The target is a helix-turn-helix protein from the Bacillaceae, or possibly one domain of it, with this sequence: MEEKLVFKKSFGKCLRQKRTESKLTLQQLGLKADLDDNYIGKIERGQKIPSVYIFTKLSESLDLNLQYFLHEVKEEMESELSSKKWQRLH

Its binding site is mostly helical, a stretch of nonpolar side chains with polar and charged ones among them. The starting binder is a 69-residue minibinder: MTEILRQLRISRERSRAQRRLLRLLLALVREWASYYRRLLASGRLGGRERRQIERHLRAMEEILAAAEQ

A model of the two together, with the target as the first chain:
Amino acid sequence: MEEKLVFKKSFGKCLRQKRTESKLTLQQLGLKADLDDNYIGKIERGQKIPSVYIFTKLSESLDLNLQYFLHEVKEEMESELSSKKWQRLH
Amino acid sequence: MTEILRQLRISRERSRAQRRLLRLLLALVREWASYYRRLLASGRLGGRERRQIERHLRAMEEILAAAEQ
């Protein structure tokens, strides 16, 4: 349960990083991917994990390397588990 | 001594959490790949969309194969 929250937050953070590296606003990415920018924002804040269909549209719009992106998510999850905030809760 | 025991407990708990998180990530990739295989088998995709999905499925299968080593 807590792990799923860490996963969603880490996924969303990595997606936001790729969007900002591409210099796109949420609105611009939404137009490019034909997706609701509010929904993209929820993903980035860790409130949602996208369906594979939604992720494919984002990946094509951001020109993601899937293997590298998922590696970054794994590293971000591990970083969260090393944080003082996580250690205090456990 | 008490601090050392606390640090060992935290380290053990972190290792367990790391393994669970990796399993969650791989389970997501398996679910995504399964959906794509069904979508490709449906015969409803054409052209660019089919190629995009095939490219992503290939990447997912490579990730899953590497995890089984």

All structures and outcomes here are computed rather than measured, so binding is only ever a prediction. Each design is compared with the reference, meaning the best design so far, which at first is the starting binder.

With isoleucine 4 to leucine, leucine 8 to phenylalanine and leucine 28 to glutamine, does the binder become less sticky toward the target? No, it is predicted to become far stickier. Binder positions 4 and 8 previously have no steady partners. Now Leu4 rests against the target's Gln67, Tyr68 and His71, and Phe8 against its Leu70 and His71. Binder position 28 keeps the target's Phe7 but loses Ile49. Recruiting the first helix plausibly explains the gain, though no single change can take the credit. All three carry forward in the new reference.

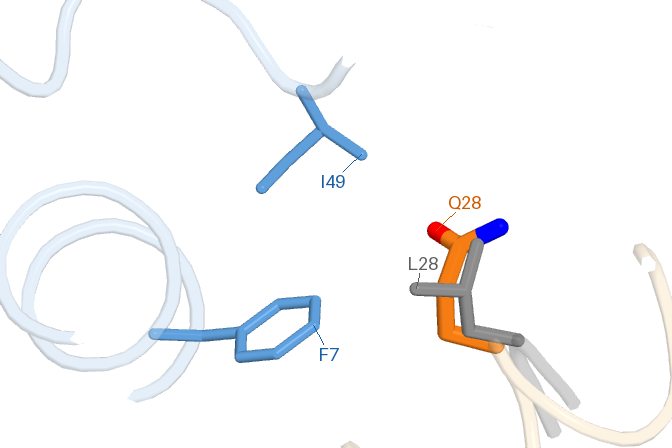
Leucine 28 to glutamine, with the old side chain gray, the new one orange, and the target's Phe7 and Ile49 blue. Each close-up shows one of several predicted models, with close polar atoms joined by dashes; a bond that most other predictions lack is treated as absent in the text.

Does phenylalanine 8 to threonine make this binder stickier? No, it is predicted to be far less sticky. The binder's Phe8 covers the target's Leu70 and His71, whereas the threonine design cannot be placed reliably on the target. A small polar side chain probably cannot supply the broad surface of the ring. Phe8 stays.

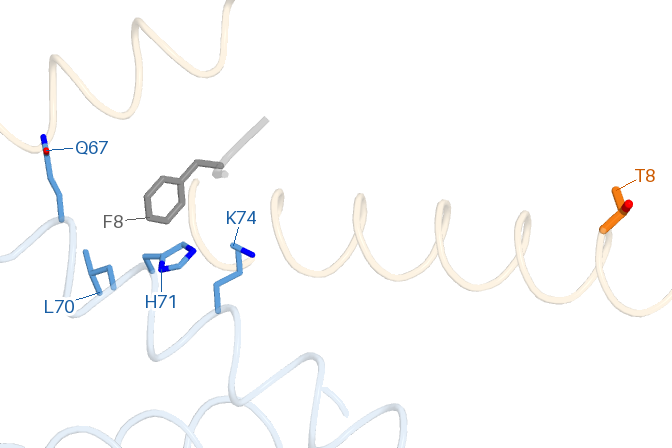
Phenylalanine 8 to threonine, laid onto the reference's pose, near the target's Leu70 and His71.

Does alanine 59 to glycine push affinity up or down? Neither direction, the prediction suggests. In the binder's third helix, Ala59 touches the target's Leu66 and Gln67. Glycine gives up that packing but keeps the hydrogen bond to Gln67, which comes from the binder's backbone. The methyl group seems dispensable, and the reference stands.

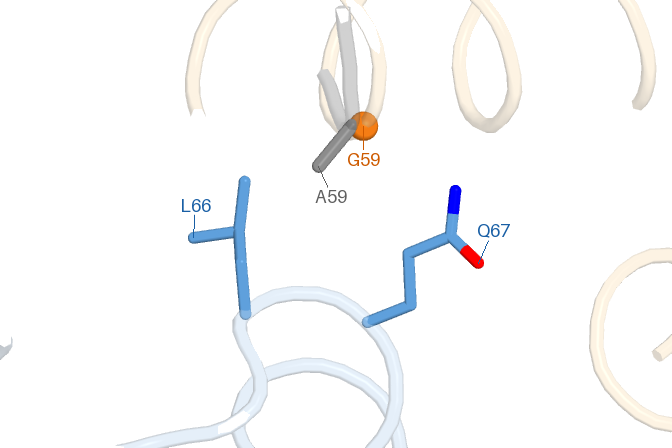
Alanine 59 to glycine, beside the target's Leu66 and Gln67.

Is the design with alanine 17 to tryptophan a poorer binder than the reference? No, it is modelled as equivalent. At this position in the binder's second helix, either residue meets the target's Leu81. The large ring finds no further partner, which may be why it adds nothing, and it is not kept.

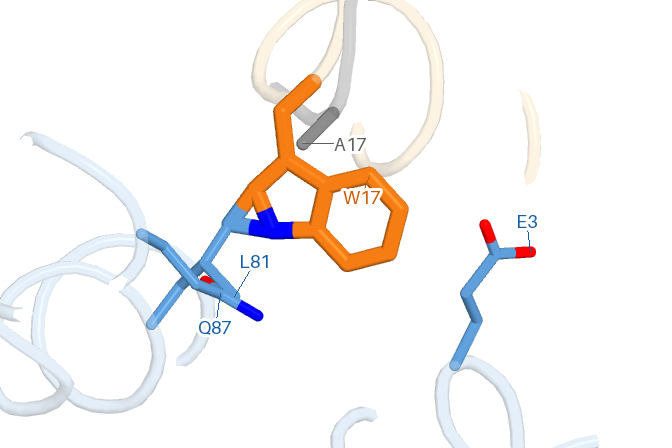
Alanine 17 to tryptophan, with the target's Glu3, Leu81 and Gln87.

Can leucine 25 to tryptophan be regarded as beneficial for engaging the target? No, it is predicted to be inconsequential. Leu25, in the binder's second helix, lies against the target's Phe7, Val73, Lys74 and Met77. Tryptophan trades Val73 for Leu70 and hydrogen-bonds to that residue's backbone, but the binder's Phe8 loses its own contact there. Gains and losses may cancel, and Leu25 remains.

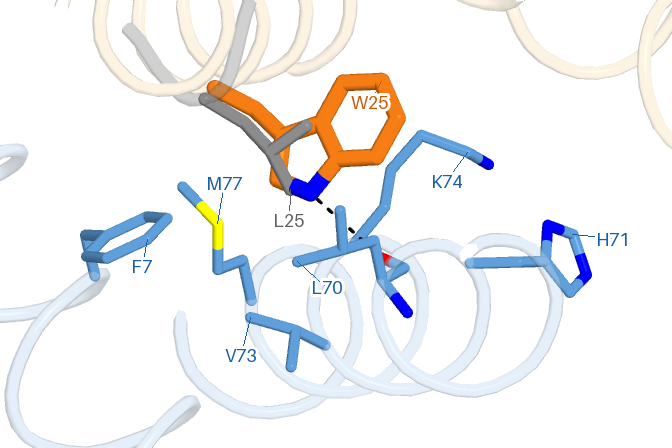
Leucine 25 to tryptophan, among the target's Phe7, Leu70, Val73, Lys74 and Met77.

Would glutamine 7 to glutamate give a stronger or a weaker candidate? Neither; the computed binding is about the same. In the binder's first helix, both residues touch the target's His71. Glutamate adds a salt bridge to the target's Lys74 but also sits near its Glu75, so repulsion may offset the attraction. Gln7 is retained.

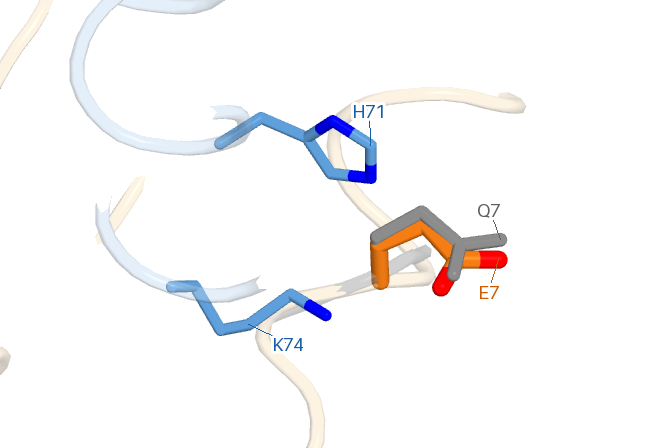
Glutamine 7 to glutamate, near the target's His71 and Lys74.

With leucine 21 to glycine, leucine 24 to phenylalanine and leucine 25 to lysine, does the binder become less sticky? Yes, far less sticky in the prediction. These second-helix leucines together cover a patch that includes the target's Phe7, Val73, Met77 and Leu81, and without them no dependable bound arrangement emerges. Glycine removes a side chain and tends to loosen helices, while lysine brings charge to a greasy surface. Either could matter, but the three changes are not separated, and all are dropped.

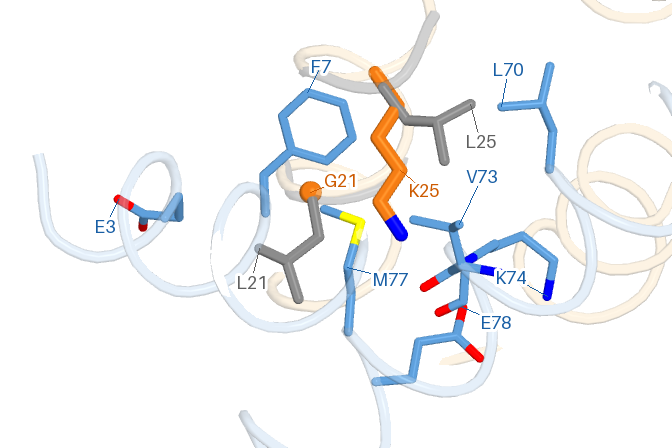
Leucine 25 to lysine and leucine 21 to glycine, laid onto the reference's pose, near the target's Phe7, Lys74 and Met77.

Does leucine 24 to alanine make the binder stickier? Yes, it is predicted to be stickier. The binder's Leu24 touches the target's Glu3, Lys4 and Phe7, while alanine reaches only Glu3. Farther along the helix, however, the binder's Trp32 gains contact with the target's Phe7, Ile49 and Pro50. Less bulk may let the helix settle more favorably. This design becomes the reference.

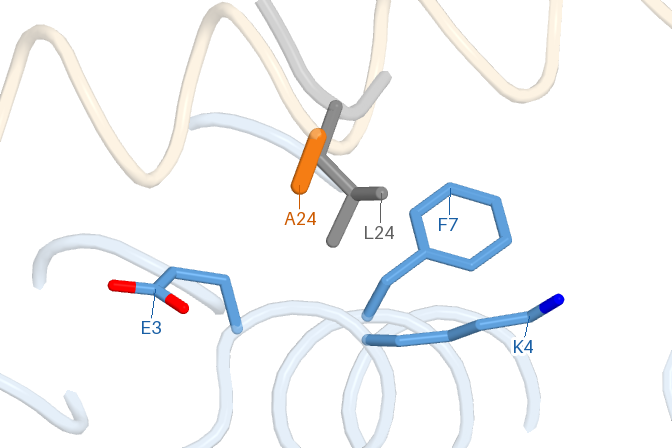
Leucine 24 to alanine, beside the target's Glu3, Lys4 and Phe7.

Do leucine 5 to asparagine, glutamine 28 to tryptophan and alanine 59 to threonine push affinity up or down? Down, by a large predicted margin. The binder's Asn5 hydrogen-bonds to the target's Gln67, which leucine only grazes, while Thr59 loses the backbone bond to that residue. The binder's Trp28 meets the target's Phe7 and Ile49, as glutamine does in the reference, but Trp32 loses both, along with a hydrogen bond to the backbone of the target's Pro50. The new ring may crowd Trp32, though its effect is not isolated. None of these changes is kept.

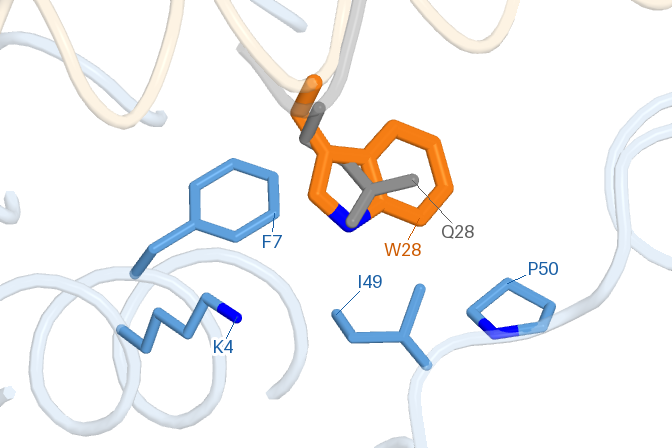
Glutamine 28 to tryptophan, with the target's Lys4, Phe7, Ile49 and Pro50.

Does leucine 4 to isoleucine give a poorer binder than the reference? No, a computed equivalent. Both side chains lie against the target's Gln67, Tyr68 and His71, so this patch seems indifferent to where they branch. That also suggests Leu4 is not the main source of the first design's gain. The reference is unchanged.

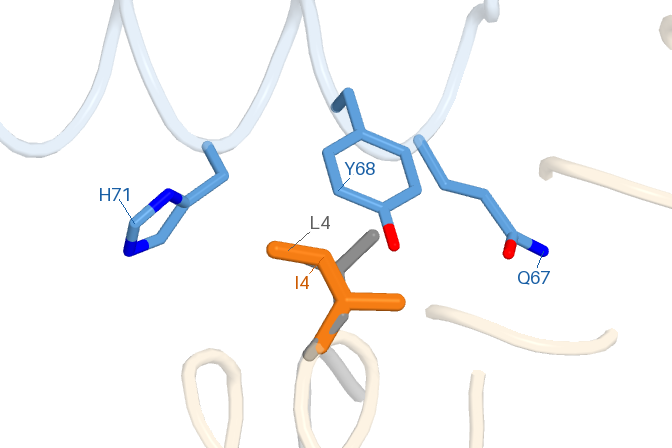
Leucine 4 to isoleucine, against the target's Gln67, Tyr68 and His71.

Can tyrosine 36 to alanine be regarded as beneficial? Yes, it is predicted to benefit binding. Tyr36, in the binder's second helix, leans on the target's Val52 and hydrogen-bonds to its backbone and to Thr56, whereas alanine merely brushes Val52. The binder's Trp32 and Tyr35 now reach the target's Ser51, and Leu39 reaches its Tyr53, although some packing is lost, including that of Trp32 against the target's Phe7 and Ile49. The neighbors' new fit apparently outweighs the lost hydrogen bonds. Ala36 joins the reference.

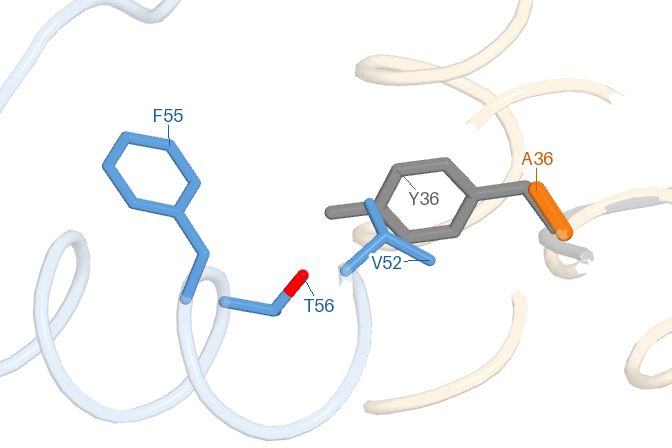
Tyrosine 36 to alanine, near the target's Val52, Phe55 and Thr56.

Would alanine 59 to asparagine make a stronger or a weaker candidate? Neither; it is modelled as equivalent. Like alanine, asparagine touches the target's Gln67 and bonds to it through the backbone. Nearby, the binder's His56 exchanges contact with the target's Phe55 for a hydrogen bond to Ser59, seemingly an even trade. Ala59 stays.

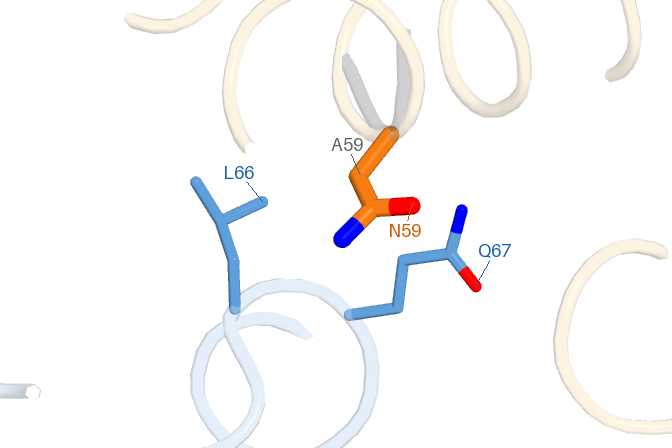
Alanine 59 to asparagine, beside the target's Leu66 and Gln67.

With leucine 4 to valine, does the binder become less sticky? No, it is predicted to be about equally sticky. Valine is shorter but still reaches the target's Gln67, Tyr68 and His71, and the binder's Leu5 also settles against Gln67. A modest aliphatic side chain appears sufficient. The reference keeps leucine.

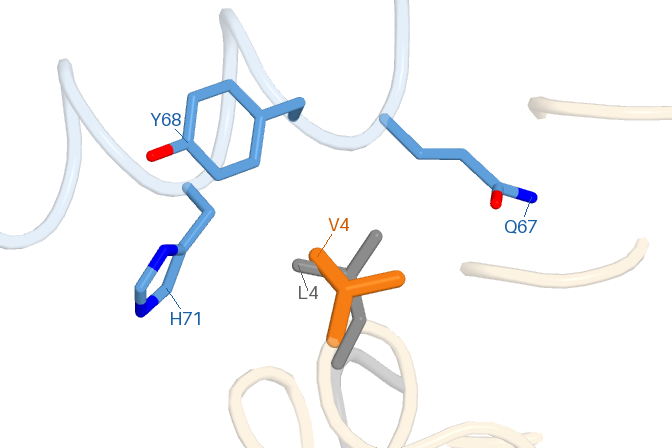
Leucine 4 to valine, with the target's Gln67, Tyr68 and His71.

Does arginine 16 to proline make the binder stickier? No, its computed stickiness is much the same. Neither residue has a lasting contact with the target. Proline often disrupts helices, but this position lies near the start of the binder's second helix, where it may be easier to accommodate. The change is not carried forward.

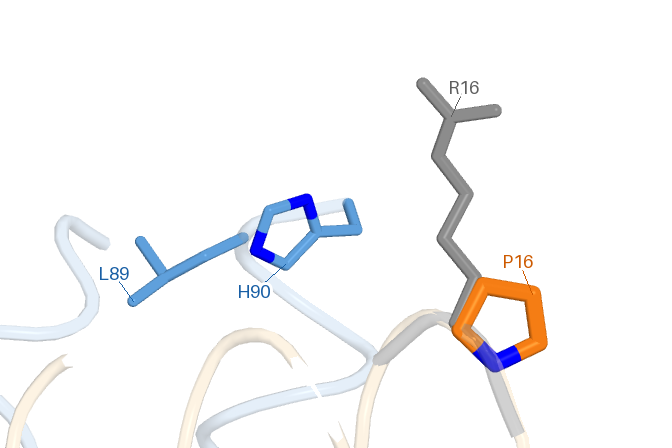
Arginine 16 to proline, with the target's Leu89 and His90.

Which way does arginine 48 to glutamate push affinity? Neither way, as predicted here. The binder's third helix loses the salt bridge from Arg48 to the target's Glu60, and glutamate finds no steady partner. However, the binder's Arg55 takes up a bridge to Glu60 and Gln52 moves against it, which may compensate. The reference holds.

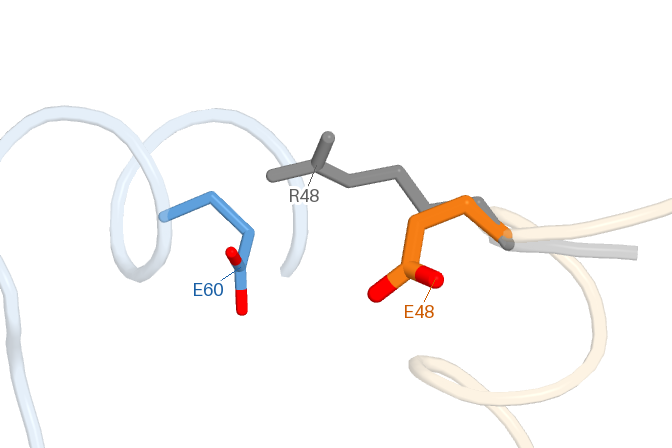
Arginine 48 to glutamate, near the target's Glu60.

Is the design with leucine 4 to proline, leucine 21 to methionine and tyrosine 35 to methionine a poorer binder? Yes, it is predicted to be poorer. The binder's Met21 keeps leucine's partners, the target's Glu3, Val6, Met77 and Leu81. By contrast, Pro4 loses the target's His71, and Met35 keeps its Val52 but loses Ser51. The contacts point toward binder positions 4 and 35 without deciding between them, and the design is set aside.

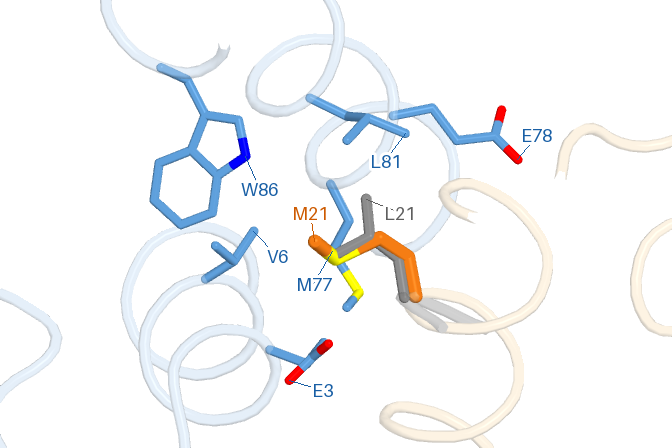
Leucine 21 to methionine, among the target's Glu3, Val6, Met77 and Leu81.

Can leucine 21 to lysine, leucine 25 to tyrosine and glutamate 62 to alanine be regarded as beneficial? No, together they are detrimental to predicted binding. The binder's Lys21 bonds to the backbone of the target's Met77 but leaves Glu3 and Val6. Tyr25 makes the same contacts as the tolerated tryptophan at that binder position, and Ala62 forfeits a hydrogen bond to the target's Gln67. The binder's Leu4 also comes away from its patch. The lysine and alanine are thus plausible causes, though neither is tested alone. All three are dropped.

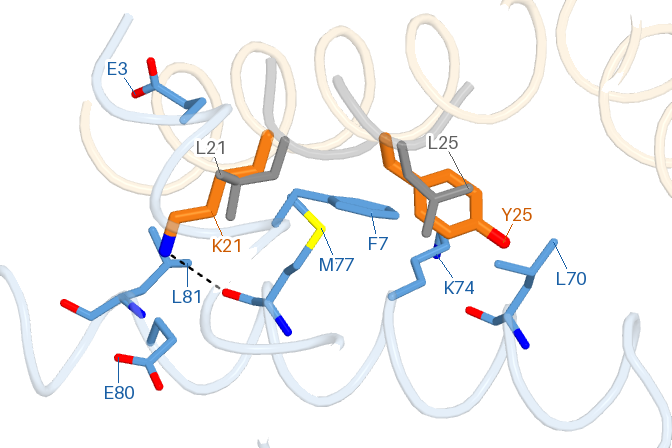
Leucine 21 to lysine and leucine 25 to tyrosine, with the target's Glu3, Phe7, Leu70, Met77 and Leu81.

Would tyrosine 35 to aspartate give a stronger or a weaker candidate? Neither; predicted binding seems equivalent. Tyr35, in the binder's second helix, rests on the target's Ser51 and Val52, while aspartate only skims Val52 and the binder's Met60 loses touch with it. The ring's contacts apparently contribute little. The reference stays as it is.

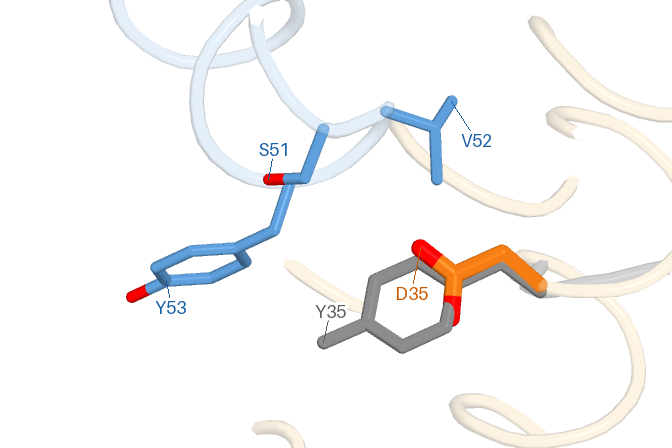
Tyrosine 35 to aspartate, beside the target's Ser51, Val52 and Tyr53.

With leucine 4 to proline alone, does the binder become less sticky? Yes, it is predicted to be less sticky. Proline keeps the target's Gln67 and Tyr68 but misses His71, which leucine, isoleucine and valine all reach in the designs with Phe8. That loss, or a distortion of the binder's first helix, may be responsible. Proline could therefore also account for the earlier decline alongside the two methionines. Leu4 stays.

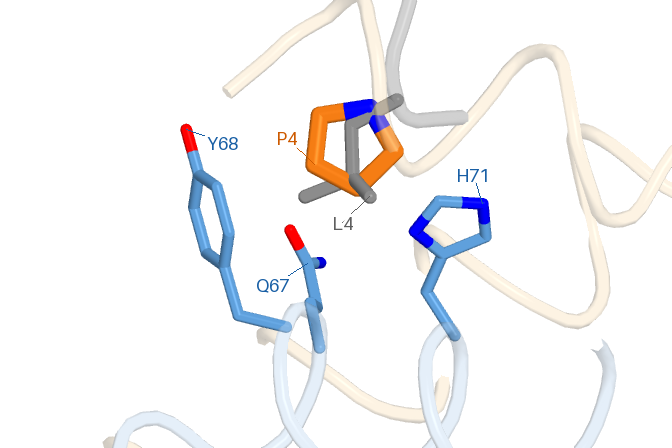
Leucine 4 to proline, near the target's Gln67, Tyr68 and His71.

The best design overall is the reference established by the tyrosine 36 to alanine change: MTELLRQFRISRERSRAQRRLLRALLAQVREWASYARRLLASGRLGGRERRQIERHLRAMEEILAAAEQ

It also carries isoleucine 4 to leucine, leucine 8 to phenylalanine, leucine 24 to alanine and leucine 28 to glutamine. It is predicted to bind far better than the start, and its interface is modelled with confidence.

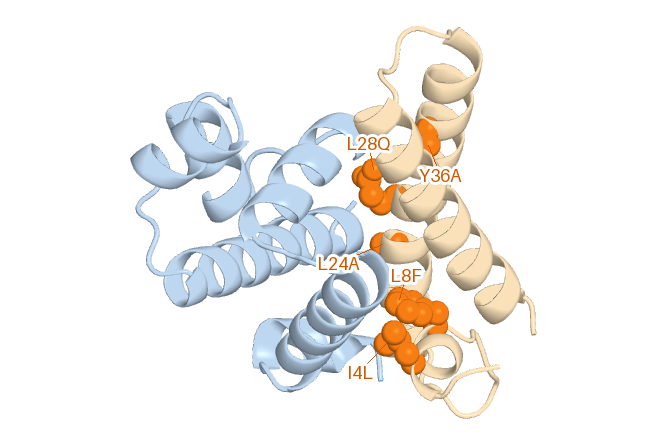
The whole final complex, with the target pale blue, the binder pale orange, and side chains that differ from the start as orange spheres.

The predictions favor a binder that engages this target with all three helices. In the first, they favor phenylalanine at position 8, over the target's Leu70 and His71, and leucine, isoleucine or valine at position 4. In the second, they favor nonpolar side chains at positions 21 and 25, covering the target's Phe7, Met77 and Leu81. The binder's Trp32, though never varied, sits centrally among the target's Phe11, Val52, Phe55 and Leu66, and alanine is preferred to the original bulky residues on either side of it, at positions 24 and 36. The third helix supplies polar contacts to the target's Thr56, Glu60 and Gln67, and binder position 59 accepts alanine, glycine or asparagine, all of which preserve its backbone hydrogen bond.

The predictions disfavor threonine at binder position 8 and proline at position 4. With less certainty, because the changes come in groups, they also disfavor glycine or lysine at 21, lysine at 25 and tryptophan at 28. A larger ring at 17 or 25, or an added salt bridge at 7, brings no predicted gain. What the models favor is coverage of the target's nonpolar patches, with neighboring side chains small enough to let that packing settle.